The target was the DASH complex subunit HSK3 from Saccharomycetaceae.

Target sequence: MNANKQRQYNQLAHELRELQTNLQETTKQLDIMSKQCNENLVGQLGKVHGSWLIGSYIYYMEQMLGKTQ

Starting minibinder sequence: DDDDDDDDDDDDELQKALKKIRSANDSAIVVLNEIARYVRKHASKENAKKVEKAIKKAKKSIKASAKSVDKIEKLAKGSDLDIIPEVVAEVFN

A model of the two together, with the target as the first chain:
Amino acid sequence: MNANKQRQYNQLAHELRELQTNLQETTKQLDIMSKQCNENLVGQLGKVHGSWLIGSYIYYMEQMLGKTQ
Amino acid sequence: DDDDDDDDDDDDELQKALKKIRSANDSAIVVLNEIARYVRKHASKENAKKVEKAIKKAKKSIKASAKSVDKIEKLAKGSDLDIIPEVVAEVFN
């Protein structure tokens, strides 16, 4: 039994969930700005950064799951 | 003689993703500040207020994600890497 490994597990799980939540919130707010401003530059920002943020996180999670089986 | 990069694929993928997220967060902050300046000068008072509210919330979530990225980076470097796949499976599912 390794209490230190359980602590590391819980801390890492918490931070991964927090990161996922905050990336989703950022993407949501960029989408809101795109719809409110109706400006080309703001719309391009929302699409590029939102997709890139979420895509990078999902790609990482899928790579790690594939490596485990 | 090979470099150490070949021996640690799981940490390498994690660190690559964190670097990309950090870079995107930094770029977003710069652009969000420019958008705030633009809407203060050019948008109606009502529209500027709505956009600035969304900017404030976006900045808050970006700063929170930057803290999480830093913590995850330190945790991954300080922990047994064998727990990382199990944690990812739990969080993602």

All structures and binding effects reported here were predicted by computation rather than measured in a laboratory.

The first variant changed binder leucine 75, which lay against target Gln11 and Leu12, to isoleucine. The predicted effect on binding was neutral, and the starting design remained the parent. Ile75 reached the same target residues, suggesting that this site accepted either hydrophobic isomer.

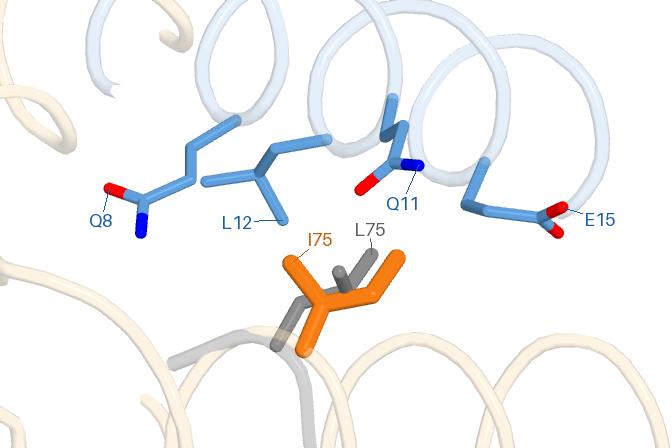
Leucine 75 to isoleucine, with the old side chain in gray, the new one in orange and target Gln8, Gln11, Leu12 and Glu15 in blue. In every panel, a dashed line is a polar contact in that particular model; only those that persist from model to model count as bonds in the text.

The next variant combined serine 23 to lysine, aspartate 80 to glutamine, proline 85 to alanine and valine 87 to tyrosine. On the target, Ser23 had grazed Trp52, Asp80 had formed a salt bridge with Lys5 and a backbone hydrogen bond to Gln8, Pro85 had met Met64 and Thr68, and Val87 had contacted Tyr9, Leu12 and Ala13. Predicted binding deteriorated sharply, and no reliable pose emerged. Charge loss at position 80 or crowding at 87 may have contributed, but neither was isolated.

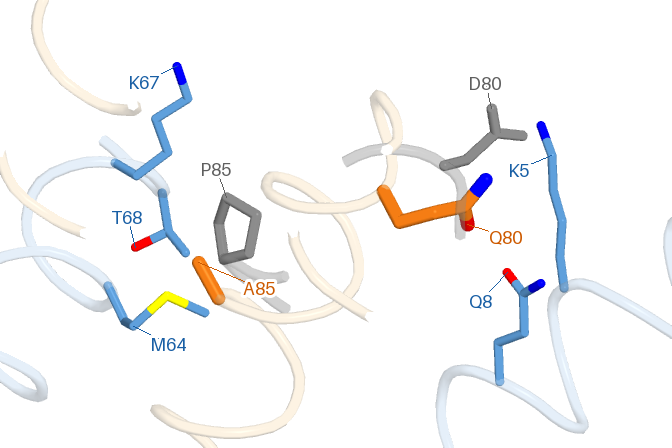
Aspartate 80 to glutamine and proline 85 to alanine, with target Lys5, Gln8, Met64, Lys67 and Thr68.

Alanine 54, in the binder's second helix and only brushing target Gln29, Ile32 and Met33, was mutated to proline. The modelled complex strengthened, and this variant became the parent. Pro54 settled against those residues, and the pose shifted, bringing the binder's first helix onto target Tyr57, Met64 and Leu65. Proline usually disrupts helices, but here its compact, nonpolar ring probably filled space that alanine had left open.

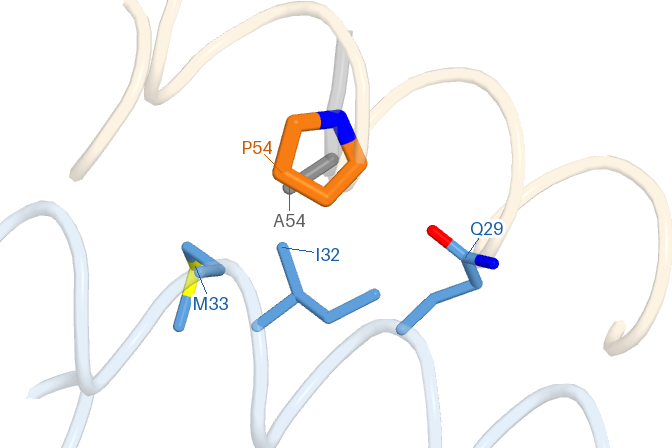
Alanine 54 to proline, with the old binder laid onto the new pose beside target Gln29, Ile32 and Met33.

Leucine 32 to methionine was paired with alanine 43 to arginine. Leu32 had contacted target Leu30, Met33 and Ile54, and Ala43, in a loop, target Leu41. Relative to the parent, the predicted outcome was a loss. Met32 retained only Leu30, Arg43 formed a salt bridge with target Glu39, and the pose moved. The new ion pair apparently did not repay the lost hydrophobic packing.

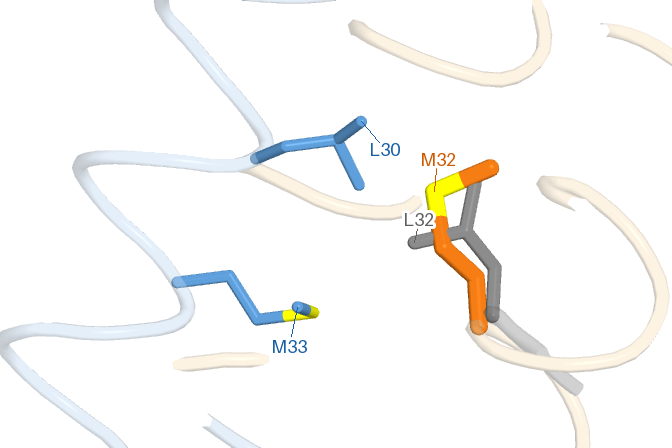
Leucine 32 to methionine, with the old binder laid onto the new pose beside target Leu30 and Met33.

Isoleucine 35, which rested on target Met33 and Gly50, was changed to threonine. With this mutation, the binder was predicted to be neither tighter nor weaker, and the parent was kept. Thr35 held Met33 but not Gly50, so a smaller branched residue seemed sufficient.

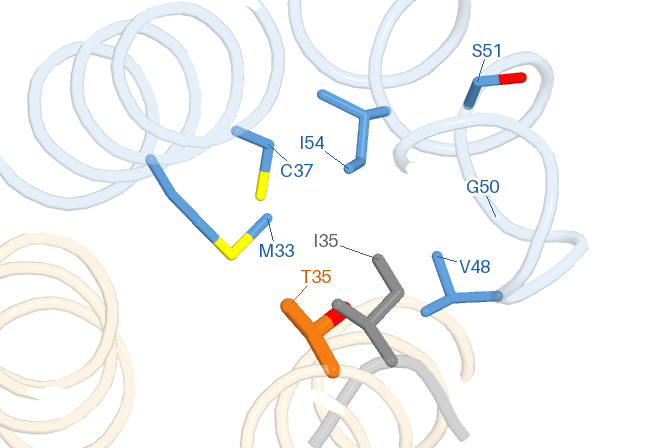
Isoleucine 35 to threonine, with target Met33, Cys37, Val48, Gly50, Ser51 and Ile54.

Valine 87 to lysine altered a third-helix residue seated among target Tyr9, Leu12, Ala13 and Leu16. The computed effect was unfavorable for binding. Lys87 kept only Tyr9, and the pose shifted, probably because a long, charged side chain suited this hydrophobic patch poorly.

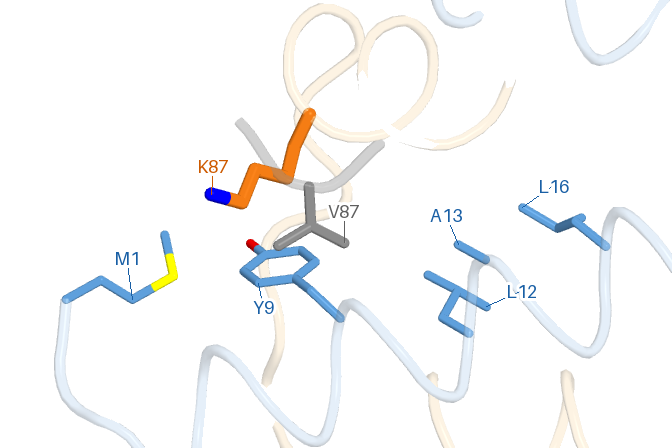
Valine 87 to lysine, with target Met1, Tyr9, Leu12, Ala13 and Leu16.

Proline 54, lying against target Gln29, Ile32 and Met33, was mutated to asparagine. Predicted binding deteriorated greatly. Asn54 hydrogen-bonded to target Gln29 and Gln36 and retained Met33, but Ile32 was lost and the pose changed. Exposed hydrogen bonds, which compete with water, were likely a poor substitute for the ring's nonpolar fit.

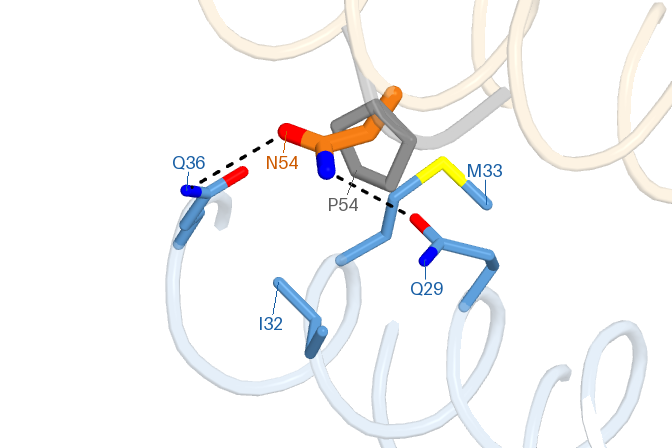
Proline 54 to asparagine, with the old binder laid onto the new pose beside target Gln29, Ile32, Met33 and Gln36.

Isoleucine 35 to histidine was combined with phenylalanine 92 to valine. Ile35 had touched target Met33 and Gly50, and Phe92 target Leu16, Gln20 and Leu65. Owing to these mutations, the modelled complex weakened substantially. His35 kept Met33, while Val92 made no lasting contact. Because threonine had been tolerated at 35, removal of the phenyl ring was a plausible cause, although the bulkier histidine could also have been responsible.

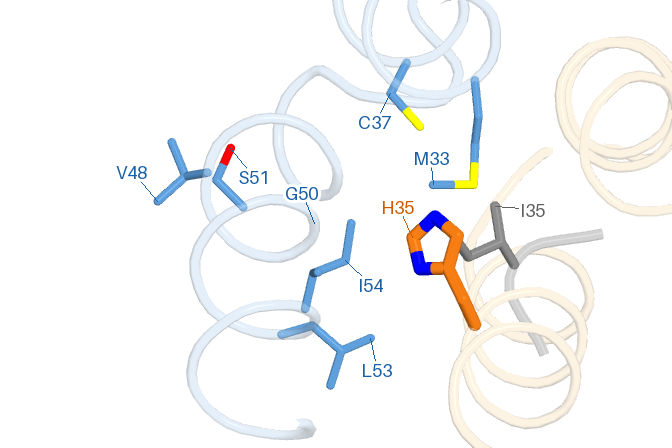
Isoleucine 35 to histidine, with target Met33, Cys37, Val48, Gly50, Ser51, Leu53 and Ile54.

Another variant carried asparagine 47 to arginine and serine 79 to alanine. Asn47 had hydrogen-bonded to the backbone of target Asn40 and contacted Leu41, while Ser79 had adjoined target Gln8. The predicted outcome was essentially even with the parent, which was retained. In a shifted pose, Arg47 only skimmed target Gln36 and Asn38, and Ala79 kept Gln8. Added contacts from the binder's third helix may have offset the lost hydrogen bond.

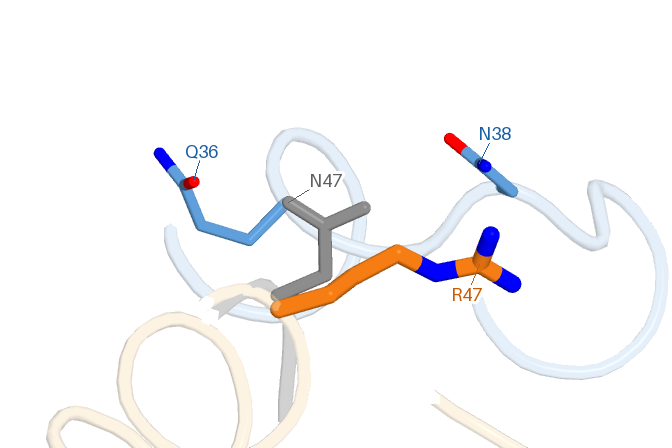
Asparagine 47 to arginine, with the old binder laid onto the new pose beside target Gln36 and Asn38.

Tyrosine 38 to phenylalanine was introduced with glutamate 90 to isoleucine. Tyr38 had leaned on target Leu45, and Glu90 had marginal contact with target Tyr9 and Arg17. The binder was predicted to become tighter, and this variant became the parent. Phe38 engaged target Gln44, Lys47 and Val48, whereas Ile90 lightly touched target Ala13, Arg17 and Gln20. Both mutations removed polar groups, which may have eased burial, but their contributions were not separated.

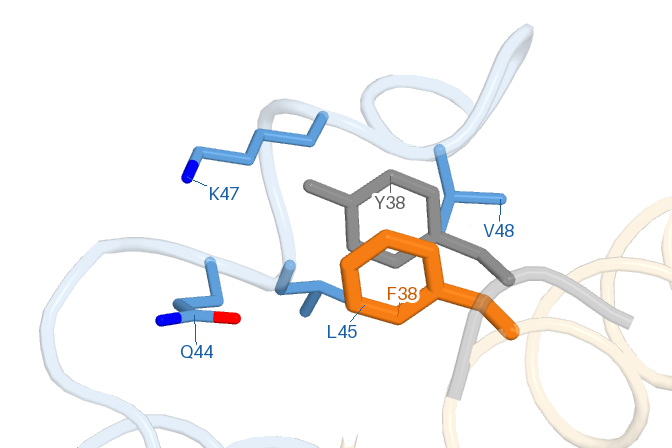
Tyrosine 38 to phenylalanine, with target Gln44, Leu45, Lys47 and Val48.

Serine 68, which hydrogen-bonded to target Glu15 and contacted Leu19, was changed to histidine. The computed effect was neutral, leaving the parent unchanged. His68 preserved both interactions and also reached target Glu18, a contact that presumably added little.

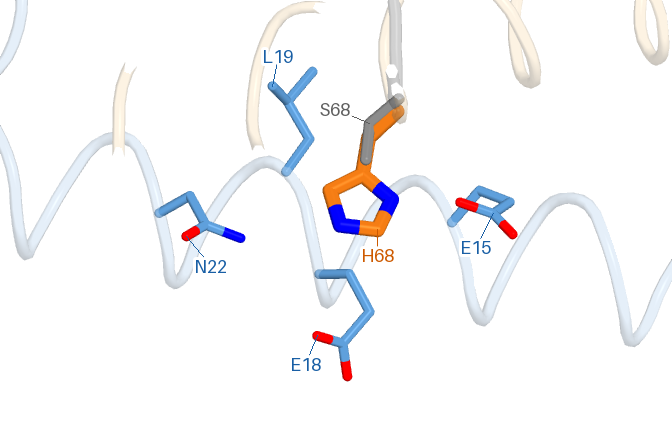
Serine 68 to histidine, with target Glu15, Glu18, Leu19 and Asn22.

Valine 51 to leucine modified a residue nestled against target Met33, Gln36 and Cys37. Predicted binding deteriorated severely. Leu51 kept these partners and added target Leu41, but binder Pro54 lost target Gln29. Leucine branches farther from the backbone than valine, and that shape may have disturbed the neighboring fit.

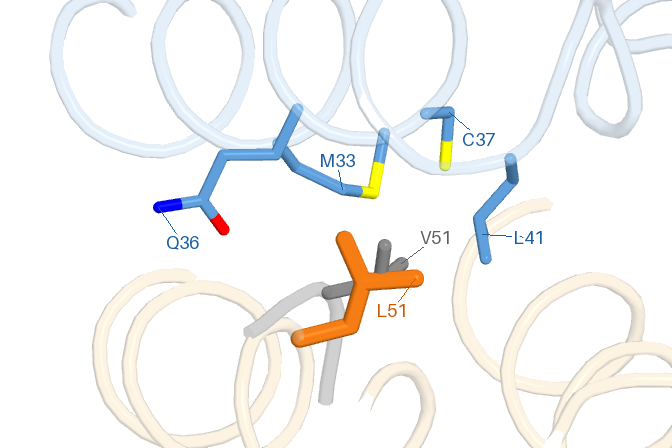
Valine 51 to leucine, with target Met33, Gln36, Cys37 and Leu41.

Lysine 20 to leucine, glutamate 73 to threonine, leucine 81 to proline and isoleucine 90 to aspartate were tested together. On the target, Lys20 had contacted Tyr60, Leu81 had met Gln8 and Tyr9, and Ile90 had grazed Ala13, Arg17 and Gln20; Glu73 had no persistent partner. The modelled complex weakened. Leu20 retained Tyr60, Thr73 and Pro81 made no stable contact, and Asp90 gained a hydrogen bond to Tyr9 and a salt bridge with Arg17. These gains may have been outweighed by packing lost at binder Leu81, Val31 and Ile35.

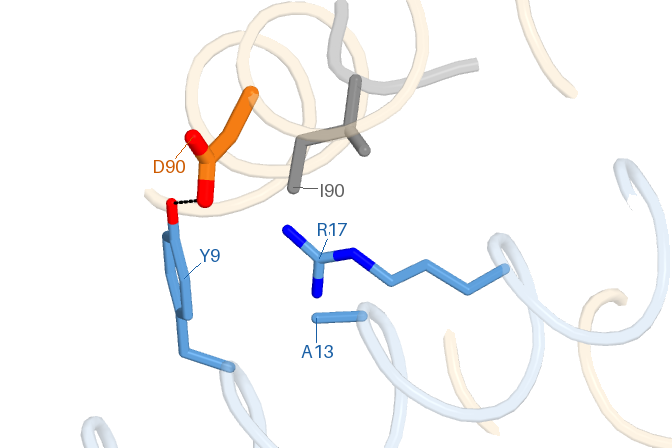
Isoleucine 90 to aspartate, with target Tyr9, Ala13 and Arg17.

Phenylalanine 38, in contact with target Gln44, Lys47 and Val48, was mutated to isoleucine. The predicted outcome was a loss against the parent. Ile38 only just reached Val48, suggesting that hydrophobicity could not replace the span of an aromatic ring.

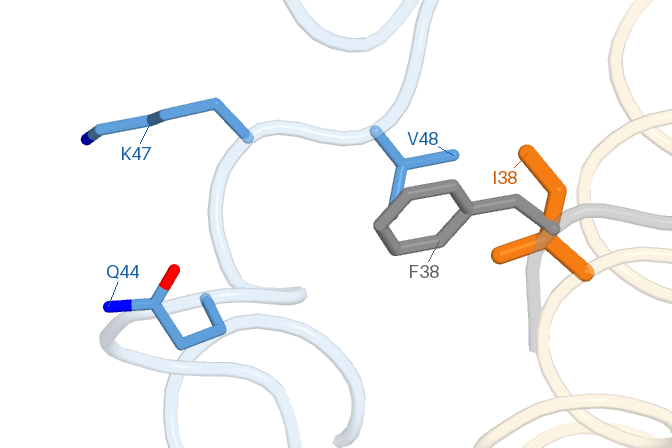
Phenylalanine 38 to isoleucine, with target Gln44, Lys47 and Val48.

Proline 54 to histidine was paired with serine 65 to tyrosine. Pro54 had rested on target Gln29, Ile32 and Met33, and Ser65 had brushed target Leu19, Asn22 and Leu23. The binder was predicted to become much weaker and could not be placed with confidence. Either large ring might have crowded the interface, though losing proline had already been costly with asparagine.

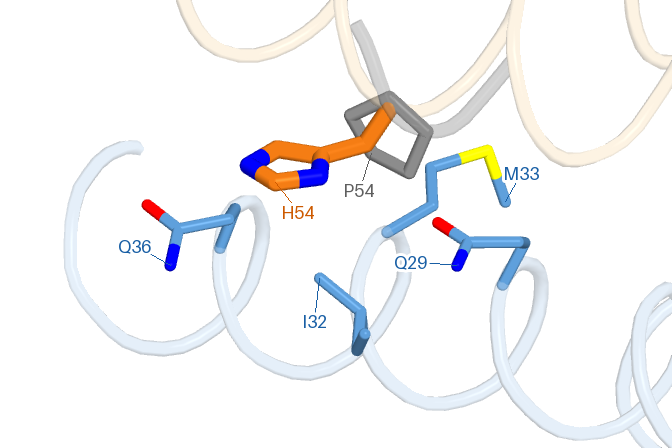
Proline 54 to histidine, with the variant laid onto the earlier design's pose beside target Gln29, Ile32, Met33 and Gln36.

Alanine 24 to valine and valine 91 to leucine enlarged residues that had touched target Tyr57 and target Leu16 and Gln20, respectively. The computed effect was unfavorable. Val24 added target Tyr60 and Leu91 added target Leu19, but binder Val31 lost target Gly50 and Ile54. The extra bulk may have displaced packing elsewhere.

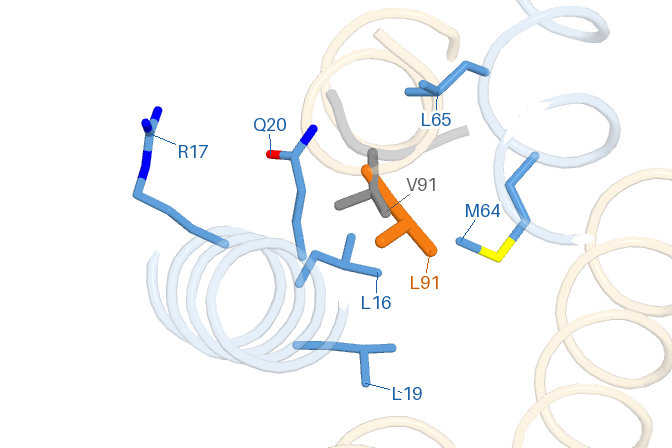
Valine 91 to leucine, with target Leu16, Arg17, Leu19, Gln20, Met64 and Leu65.

A further variant combined alanine 17 to arginine, valine 51 to isoleucine, serine 68 to histidine and serine 79 to alanine. On the target, Ala17 had skimmed Tyr60, Val51 had contacted Met33, Gln36 and Cys37, Ser68 had engaged Glu15 and Leu19, and Ser79 had grazed Gln8. Predicted binding improved, and this variant became the parent. Arg17 lightly touched Tyr60 and Met64, Ile51 added Leu41, His68 added Glu18, and Ala79 sat more firmly against Gln8. Ile51, which extended valine while keeping its branch near the backbone, was a plausible contributor, but no mutation could be credited alone.

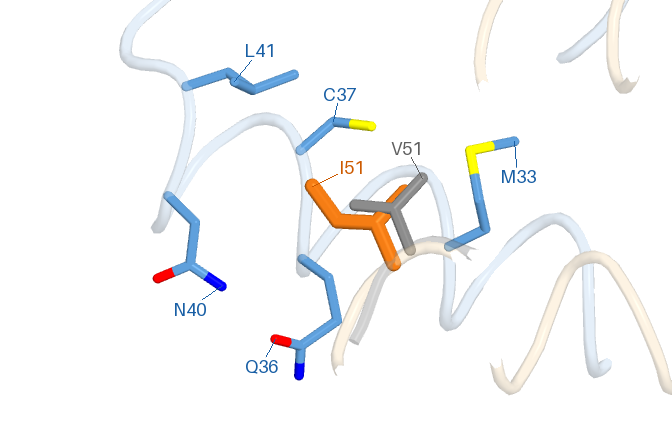
Valine 51 to isoleucine, with target Met33, Gln36, Cys37, Asn40 and Leu41.

Isoleucine 51, contacting target Met33, Gln36, Cys37 and Leu41, was then changed to leucine. Owing to this mutation, the modelled complex weakened. Leu51 did not retain Leu41, and binder Pro54 again lost target Gln29. Since the two isomers are similar in volume, the position of the branch probably mattered.

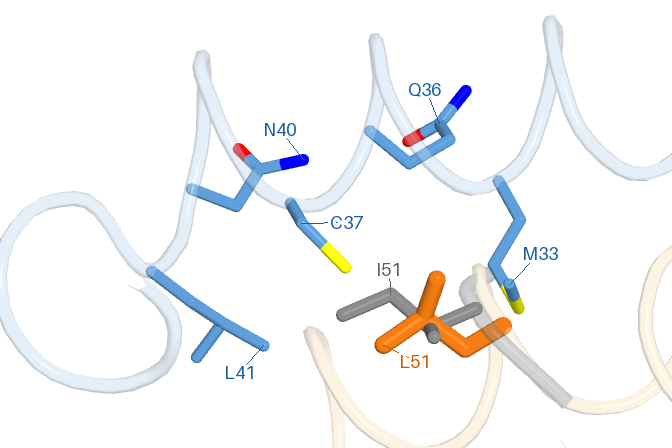
Isoleucine 51 to leucine, with target Met33, Gln36, Cys37, Asn40 and Leu41.

Valine 39, which lay against target Leu41, was mutated to alanine. The predicted outcome was little different from the parent, which was kept. Ala39 scarcely reached Leu41, implying that this contact was dispensable.

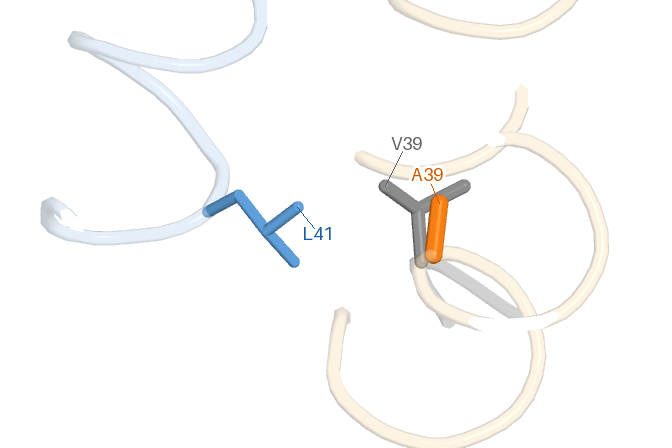
Valine 39 to alanine, with target Leu41.

The best design carried Arg17, Phe38, Ile51, Pro54, His68, Ala79 and Ile90. It had a confidently modelled interface and far better predicted binding than the starting design.

Final sequence: DDDDDDDDDDDDELQKRLKKIRSANDSAIVVLNEIARFVRKHASKENAKKIEKPIKKAKKSIKASAKHVDKIEKLAKGADLDIIPEVVAIVFN

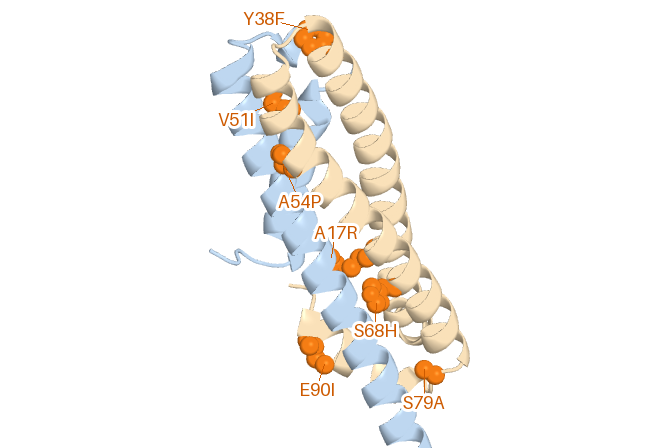
The final complex, with the target in pale blue, the binder in pale orange and side chains that differ from the start as orange spheres.

Overall, the predictions favored closely fitted nonpolar side chains along the target's helices. The clearest preferences were for proline at binder position 54 against target Gln29, Ile32 and Met33, a β-branched residue at 51 against target Met33, Gln36 and Cys37, and an aromatic ring at 38 against target Gln44, Lys47 and Val48. They also favored a compact hydrophobic residue at 87, facing target Tyr9, Leu12, Ala13 and Leu16. Evidence from combined mutations supported, less firmly, keeping binder Leu32, Phe92 and the salt bridge from Asp80 to target Lys5. Binder positions 35, 39, 68 and 75 tolerated the single mutations tried. The predictions disfavored leucine at 51, asparagine at 54, isoleucine at 38 and lysine at 87, along with variants that traded hydrophobic packing for new hydrogen bonds or salt bridges.